Side-chain requirements of a minibinder against a bacterial four-helix bundle protein

The surface covered by the binder, on a bacterial four-helix bundle protein, brings together three parts of the target chain: the amino-terminal segment, a loop with its flanking helical turns, and the carboxy-terminal helix. All structures and binding effects described here were inferred by computation, and none was observed experimentally.

Target sequence: MGDSSFRDLKVWQRAIELSVAIYRMTGAFPREEMYGLTAQLRRADVSIASNIAEGYGRMSAKEYTYFLGIARGSTLEVQTHLVIAKELGFADEANLQRTEGLAHEVGKMLWAMLNKL

Starting sequence of the 93-residue minibinder: GVLELLKKLFDKYAKGGLLEDKMVGKLLKDYFKIREEQIKEEHKASGDKEALKQDIHKLRQKVYVALHQLVVAHMEKDPITWEEFKQTVAPIL

Backbone model:
């Protein structure tokens, strides 16, 4: 249905960058976290880009707002999990700081969009 | 055309030639409403409801992209000039 794509959305592009950072960082988490913090962090992260794309494809602004709201909730969840990972010493400081910055940027974009829709 | 409409709306919401971030949503909502009515008029003779629905959907998606780009622009500098606004949205809308 034409050439427009959720891939053109800056927030989606940043969410993908965040996902890459999260998957690389959690790859170094302790193996016992495979079904713990690693799984929870990756689940929350994947939800961000997924809901952005879902909302973009919907036929109304109300639906778009709904899915962006879910995506924003998932960024807050990611931010919380990153704090836990930091407190437990699961990843080096540089990787955590970079990943936290990306999560914060995506959250700010989603908040700004929601306040304008 | 579109550029003339965008200039008119920019001037409506700008203060001293500068558009603040908080006005972007209102500007784009007005843009959508005006363009939506123009598209409805264009389809009036044909009566093709599916074509109308698709064109309104495409307009809405363009407005979403423009909104995202303006959010990014305002994160760097708030408020923005007409030239900065035009460079951001004219390629999209």
């Amino acid at each position: 249905m034409g050439d427009s794509s959720f891939r053109d959305l800056k927030v989606w592009q940043r969410a993908i960058e965040l996902s890459v950072a999260i998957y690389r960082m959690t790859g170094a988490f302790p193996r016992e976290e495979m079904y713990g913090l690693t799984a929870q962090l990756r689940r929350a992260d994947v939800s961000i880009a997924s809901n952005i794309a879902e909302g973009y494809g919907r036929m109304s602004a109300k639906e778009y707002t709904y899915f962006l709201g879910i995506a924003r909730g998932s960024t807050l969840e990611v931010q919380t999990h990153l704090v836990i990972a930091k407190e437990l010493g699961f990843a080096d400081e540089a990787n955590l700081q970079r990943t936290e910055g990306l999560a914060h940027e995506v959250g700010k974009m989603l908040w700004a969009m929601l306040n304008k829709l | 055309g579109v550029l003339e409409l965008l200039k008119k709306l920019f001037d409506k919401y700008a203060k001293g030639g500068l558009l603040e971030d908080k006005m972007v949503g209102k500007l784009l909502k007005d843009y959508f409403k005006i363009r939506e009515e123009q598209i409805k008029e264009e389809h009036k003779a044909s009566g093709d409801k599916e074509a109308l629905k698709q064109d309104i959907h495409k307009l809405r998606q363009k407005v979403y992209v423009a909104l995202h780009q303006l959010v990014v622009a305002h994160m760097e500098k708030d408020p923005i000039t007409w030239e900065e606004f035009k460079q951001t949205v004219a390629p999209i809308l």

The binder's third helix supplied most of the starting interface, lying across target residues D8 to V11, Y56 to Y64 and M109 to L117, while its second helix reached target K116. Each mutant carried substitutions in the binder and was compared with the reference, the best design up to that point.

(1) H57R with M75L ranked far worse than the starting design. Both original residues lay in the third helix, H57 against target M59 and M75 against target M109. Arginine adds length and charge, and leucine branches where methionine is flexible, so either might have fitted poorly against a methionine. The mutant could not be placed reliably, leaving its contacts unknown.

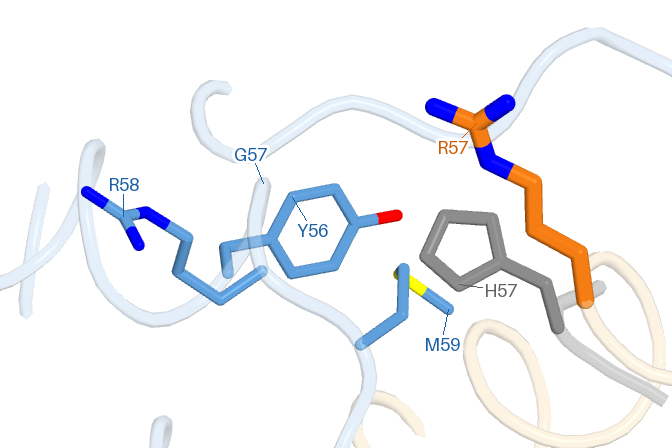
H57R beside target Y56, G57, R58 and M59, with the old side chain in gray, the new one in orange and target residues in blue. Only one of the repeated predictions is pictured each time, with dashes for its possible hydrogen bonds; the discussion ignores those that don't recur across predictions.

(2) K53L, Q61Y and L67F together gave a large predicted loss. In the reference, K53 touched target M59, Q61 hydrogen-bonded to the backbone of target Y56, and L67 nestled against target M113, K116 and L117. The new rings may have crowded these sites, but no dependable complex emerged to show it.

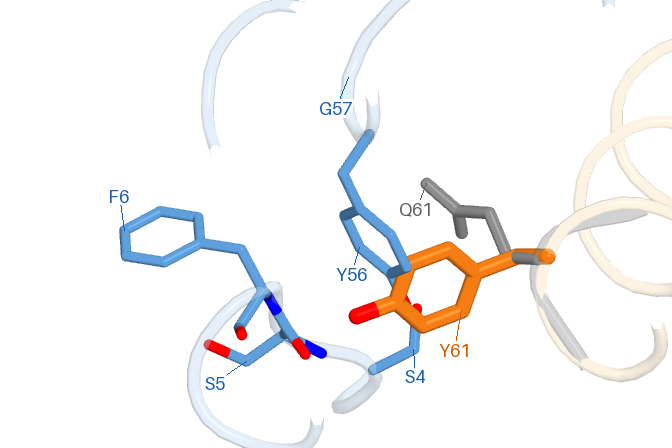
Q61Y near target S4, S5, F6, Y56 and G57, with the mutant laid onto the reference pose.

(3) M23A with H68E ranked far better and became the reference. Position 23, in the second helix, made no lasting target contact in either form. H68 had hydrogen-bonded to target Y64, whereas E68 bonded to the backbone of target K10 and V11, still resting against target L9 and M113. A carboxylate is well suited to accepting bonds from backbone amides, which plausibly outweighed the loss of binder K53's contact with target M59. Neither substitution was tested alone, however.

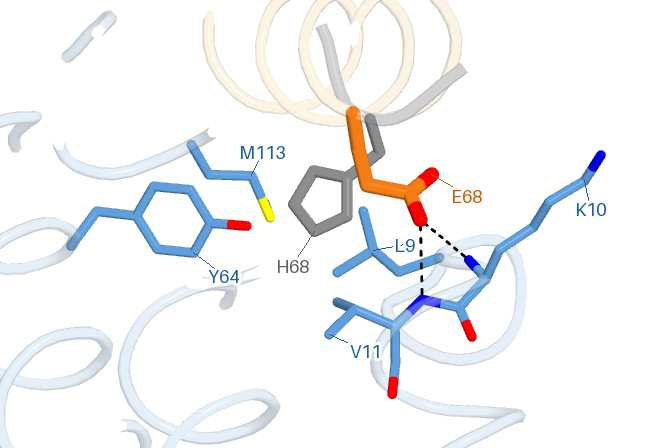
H68E among target L9, K10, V11, Y64 and M113.

(4) With R60S and L67Q, predicted binding was much weaker. Serine lacked the reach of R60, which had bonded to the backbone of target M59 and lain against target S60. Q67 bonded to the backbone of target M113 but gave up leucine's packing with that residue and target L117. Binder Y64 also lost its backbone hydrogen bonds and its contact with target L117, suggesting a wider loosening, although binder K53 regained target M59.

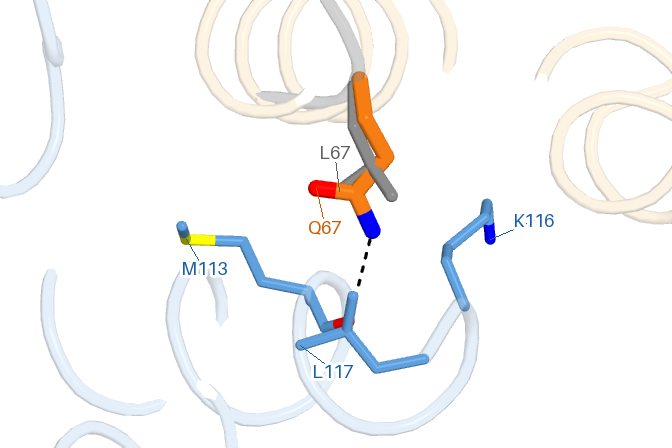
L67Q beside target M113, K116 and L117.

(5) The pair Q61F and V71Y ranked far below the reference. Phenylalanine cannot reproduce the hydrogen bond from Q61 to target Y56, and tyrosine is much bulkier than V71, which had fitted against target A112, M113 and K116. These explanations remained tentative because the mutant's placement was uncertain.

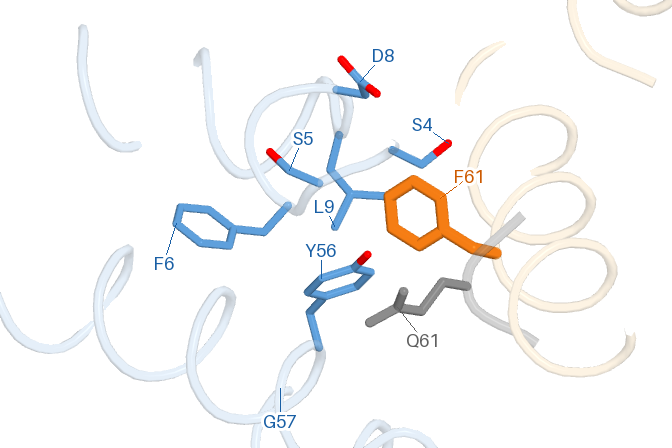
Q61F with target S4, S5, F6, D8, L9, Y56 and G57.

(6) D55Q with Y64M was expected to reduce affinity. Binder D55 had only grazed target M1, and glutamine made no stable contact. M64 still met the target's own Y64 but, lacking tyrosine's ring and hydroxyl, lost the packing with target L117 and the bonds to the backbone of target S60 and A61. Binder V65 also parted from target D8.

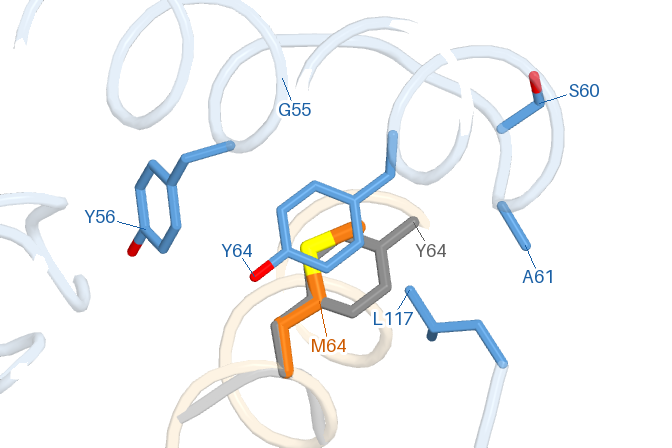
Y64M among target G55, Y56, S60, A61, Y64 and L117.

(7) A large predicted loss followed R60S with Y64N. The serine merely brushed target R58 and M59, and the asparagine retained only the contact with target Y64. Both are polar but were apparently too short to reach the backbone groups their predecessors had bonded to. The bond from binder Q61 to target Y56 disappeared as well.

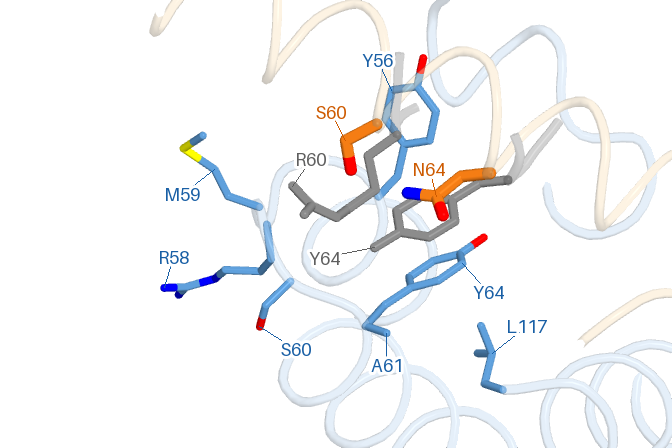
Y64N and R60S with target Y56, R58, M59, S60, A61, Y64 and L117.

(8) The mutant carrying D21Q, L67Y and Q69D ranked far worse. It removed the charge behind the salt bridge from binder D21 to target K116, enlarged the side chain facing target M113, and put an acid where Q69 had touched target K10, near the acidic target D8. Without a trustworthy model of the complex, these effects could not be distinguished.

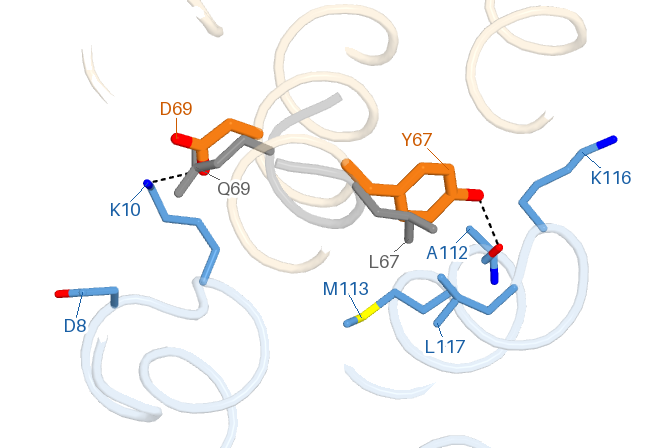
L67Y and Q69D with target D8, K10, A112, M113, K116 and L117.

(9) E36K, E68D and Q69H produced a large predicted gain, and this mutant became the reference. Position 36, in the second helix, stayed clear of the target. The shorter D68 preserved glutamate's contacts, including the backbone bonds to target K10 and V11. H69 kept the packing on target K10 and added a bond to the backbone of target D8. Binder V65 and K53 gained contact with target L9 and M59, respectively, while binder Y64 lost its bond to target S60. A closer hold on the amino-terminal segment may explain the gain, though no single substitution could be credited.

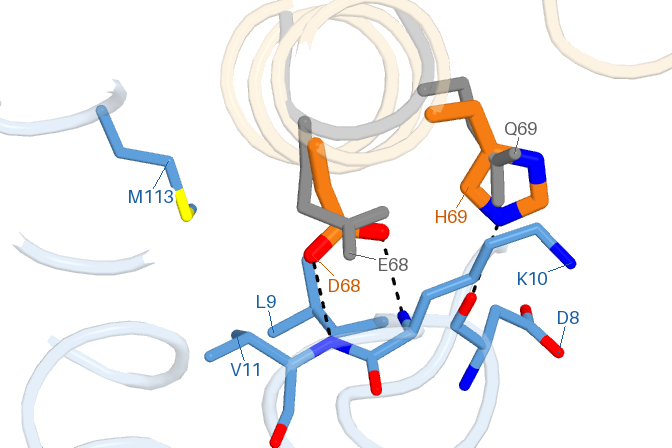
E68D and Q69H beside target D8, L9, K10, V11 and M113.

(10) Predicted binding was far weaker for H57Y, Y64W and D68Y. Each enlarged an interface side chain: H57 had faced target M59, binder Y64 had bonded to target A61, and D68 had held the backbone of target K10 and V11. Crowding and loss of the carboxylate were plausible causes, but the binding arrangement was unresolved.

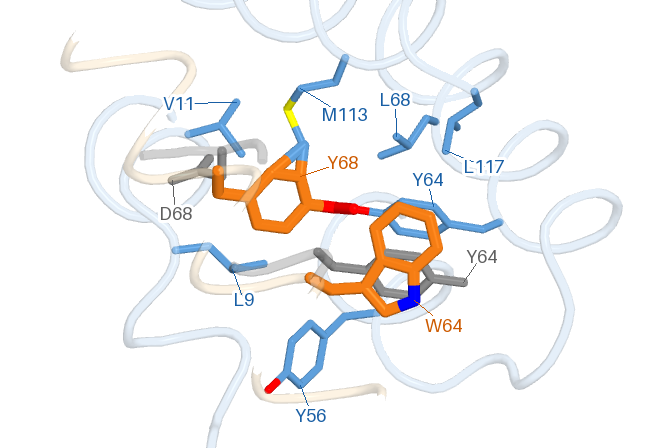
D68Y and Y64W with target L9, V11, Y56, Y64, L68, M113 and L117.

(11) R60H combined with Y64E was expected to reduce affinity sharply. H60 lay against target M59 and S60 without arginine's backbone bond. E64 touched target Y64 but neither bonded to target A61 nor reached target L117, and its charge probably suited these nonpolar neighbours poorly. Binder L67 and D68 both lost contact with target M113.

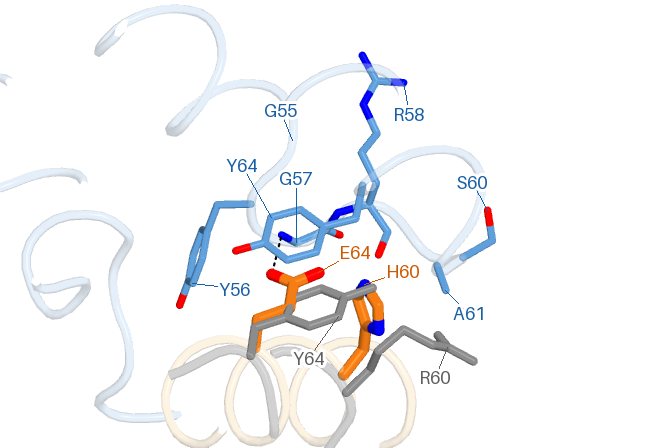
Y64E and R60H with target G55, Y56, G57, R58, S60, A61 and Y64.

(12) The substitutions D21L, V24T and K62R ranked worse. In the second helix, L21 replaced the salt bridge to target K116 with simple packing, and the more polar T24 scarcely met that lysine. Binder V71 lost it too. Position 62 only skimmed target S4 in either form, so a poorer grip on target K116 seemed the likelier cause.

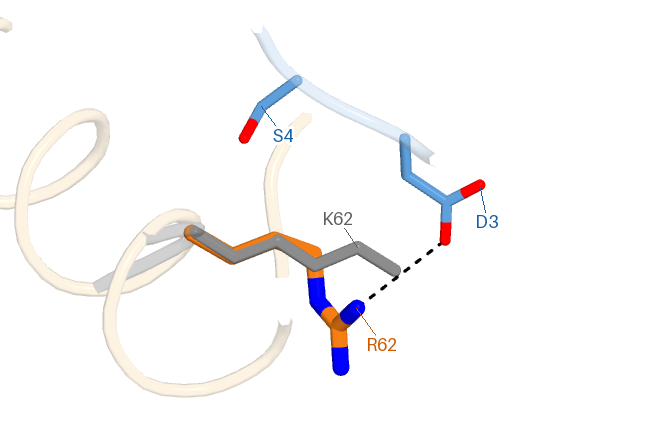
K62R near target D3 and S4.

(13) For G25V with Q61F, the predicted loss was large. V25 packed against target K116, which glycine had hardly reached, but neighbouring V24 lost that contact. F61 lay against target Y56 and M59 without glutamine's backbone bond. Binder V65 gained target Y56, while binder K53 and R60 lost packing with target M59 and S60, respectively. The added nonpolar contacts apparently did not compensate.

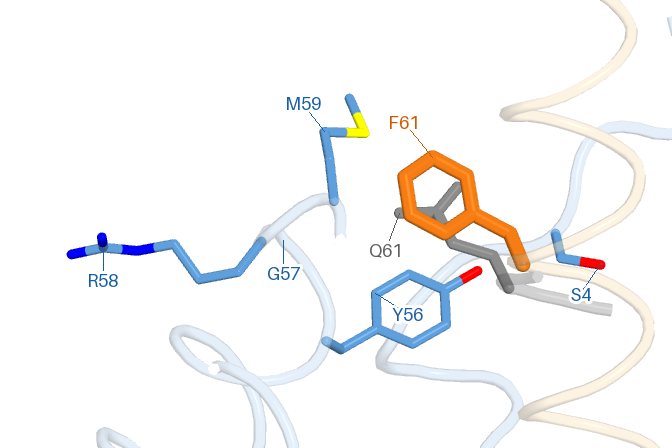
Q61F beside target S4, Y56, G57, R58 and M59.

(14) K58S with Y64I weakened predicted binding. The short, neutral serine abandoned the salt bridge from binder K58 to target D3. Isoleucine kept the contact with target Y64 but lost target L117 and the bond to target A61, suggesting that hydrophobicity alone did not replace tyrosine.

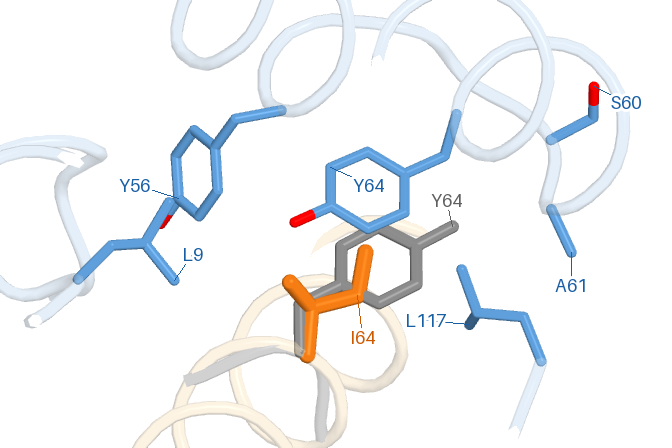
Y64I among target L9, Y56, S60, A61, Y64 and L117.

(15) L67F with H69K ranked far worse. Phenylalanine may have been too large for leucine's place against target M113, K116 and L117. Lysine replaced the histidine bonded to target D8 and brought a positive charge near target K10. The model was too uncertain to confirm either explanation.

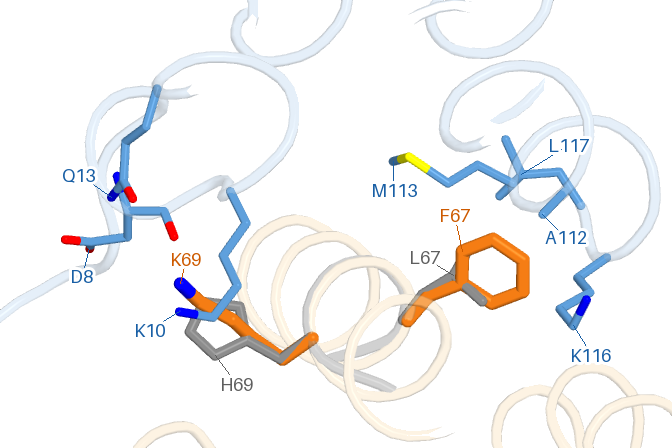
L67F and H69K with target D8, K10, Q13, A112, M113, K116 and L117, the mutant laid onto the reference pose.

(16) R60G and L67I led to a predicted loss. Glycine removed arginine's contacts with target M59 and S60 and may have destabilised the helix. Isoleucine, branching closer to the backbone than leucine, kept target K116 but missed target M113 and L117, suggesting that shape mattered here as well as size.

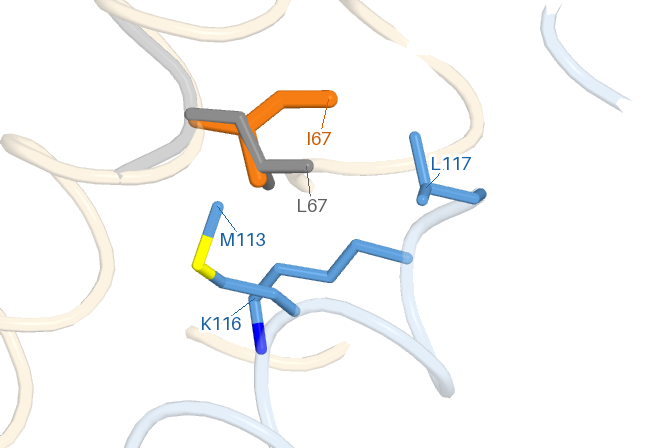
L67I beside target M113, K116 and L117.

The best design overall was mutant 9, which carried M23A, E36K, H68D and Q69H relative to the start. It ranked far better than the starting design, and its interface was predicted with confidence.

Final sequence: GVLELLKKLFDKYAKGGLLEDKAVGKLLKDYFKIRKEQIKEEHKASGDKEALKQDIHKLRQKVYVALDHLVVAHMEKDPITWEEFKQTVAPIL

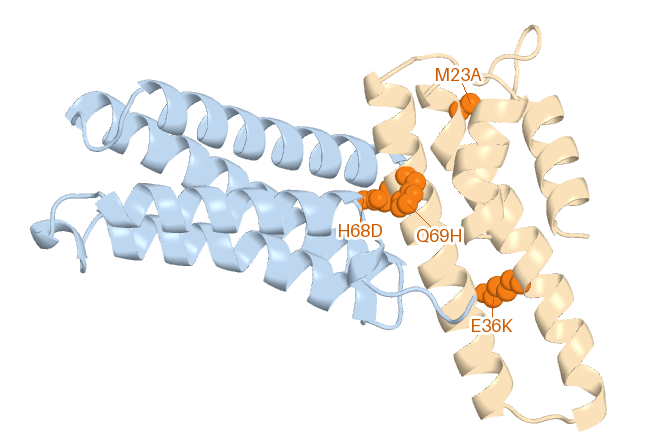
The final complex, with the target in pale blue, the binder in pale orange and side chains differing from the start as orange spheres.

The predictions favored a binder that hydrogen-bonded to the target's backbone from its third helix, although every substitution was judged in combination with others. Facing target D8 to V11, they favored a carboxylate at binder position 68, with aspartate alongside H69 in the best design. Along target Y56 to A61, they favored the long donor R60, the amide of Q61 and the ring and hydroxyl of binder Y64. Against the target's carboxy-terminal helix, they favored leucine at 67, supported by the nonpolar V24, V71 and M75. Binder D21 and K58 supplied complementary charges for target K116 and D3.

The changes to avoid, on these predictions, were shortening binder R60, replacing binder Y64, placing aromatic rings at 61, 67, 68 or 71, making position 67 polar or altering its branching, and removing the salt bridges.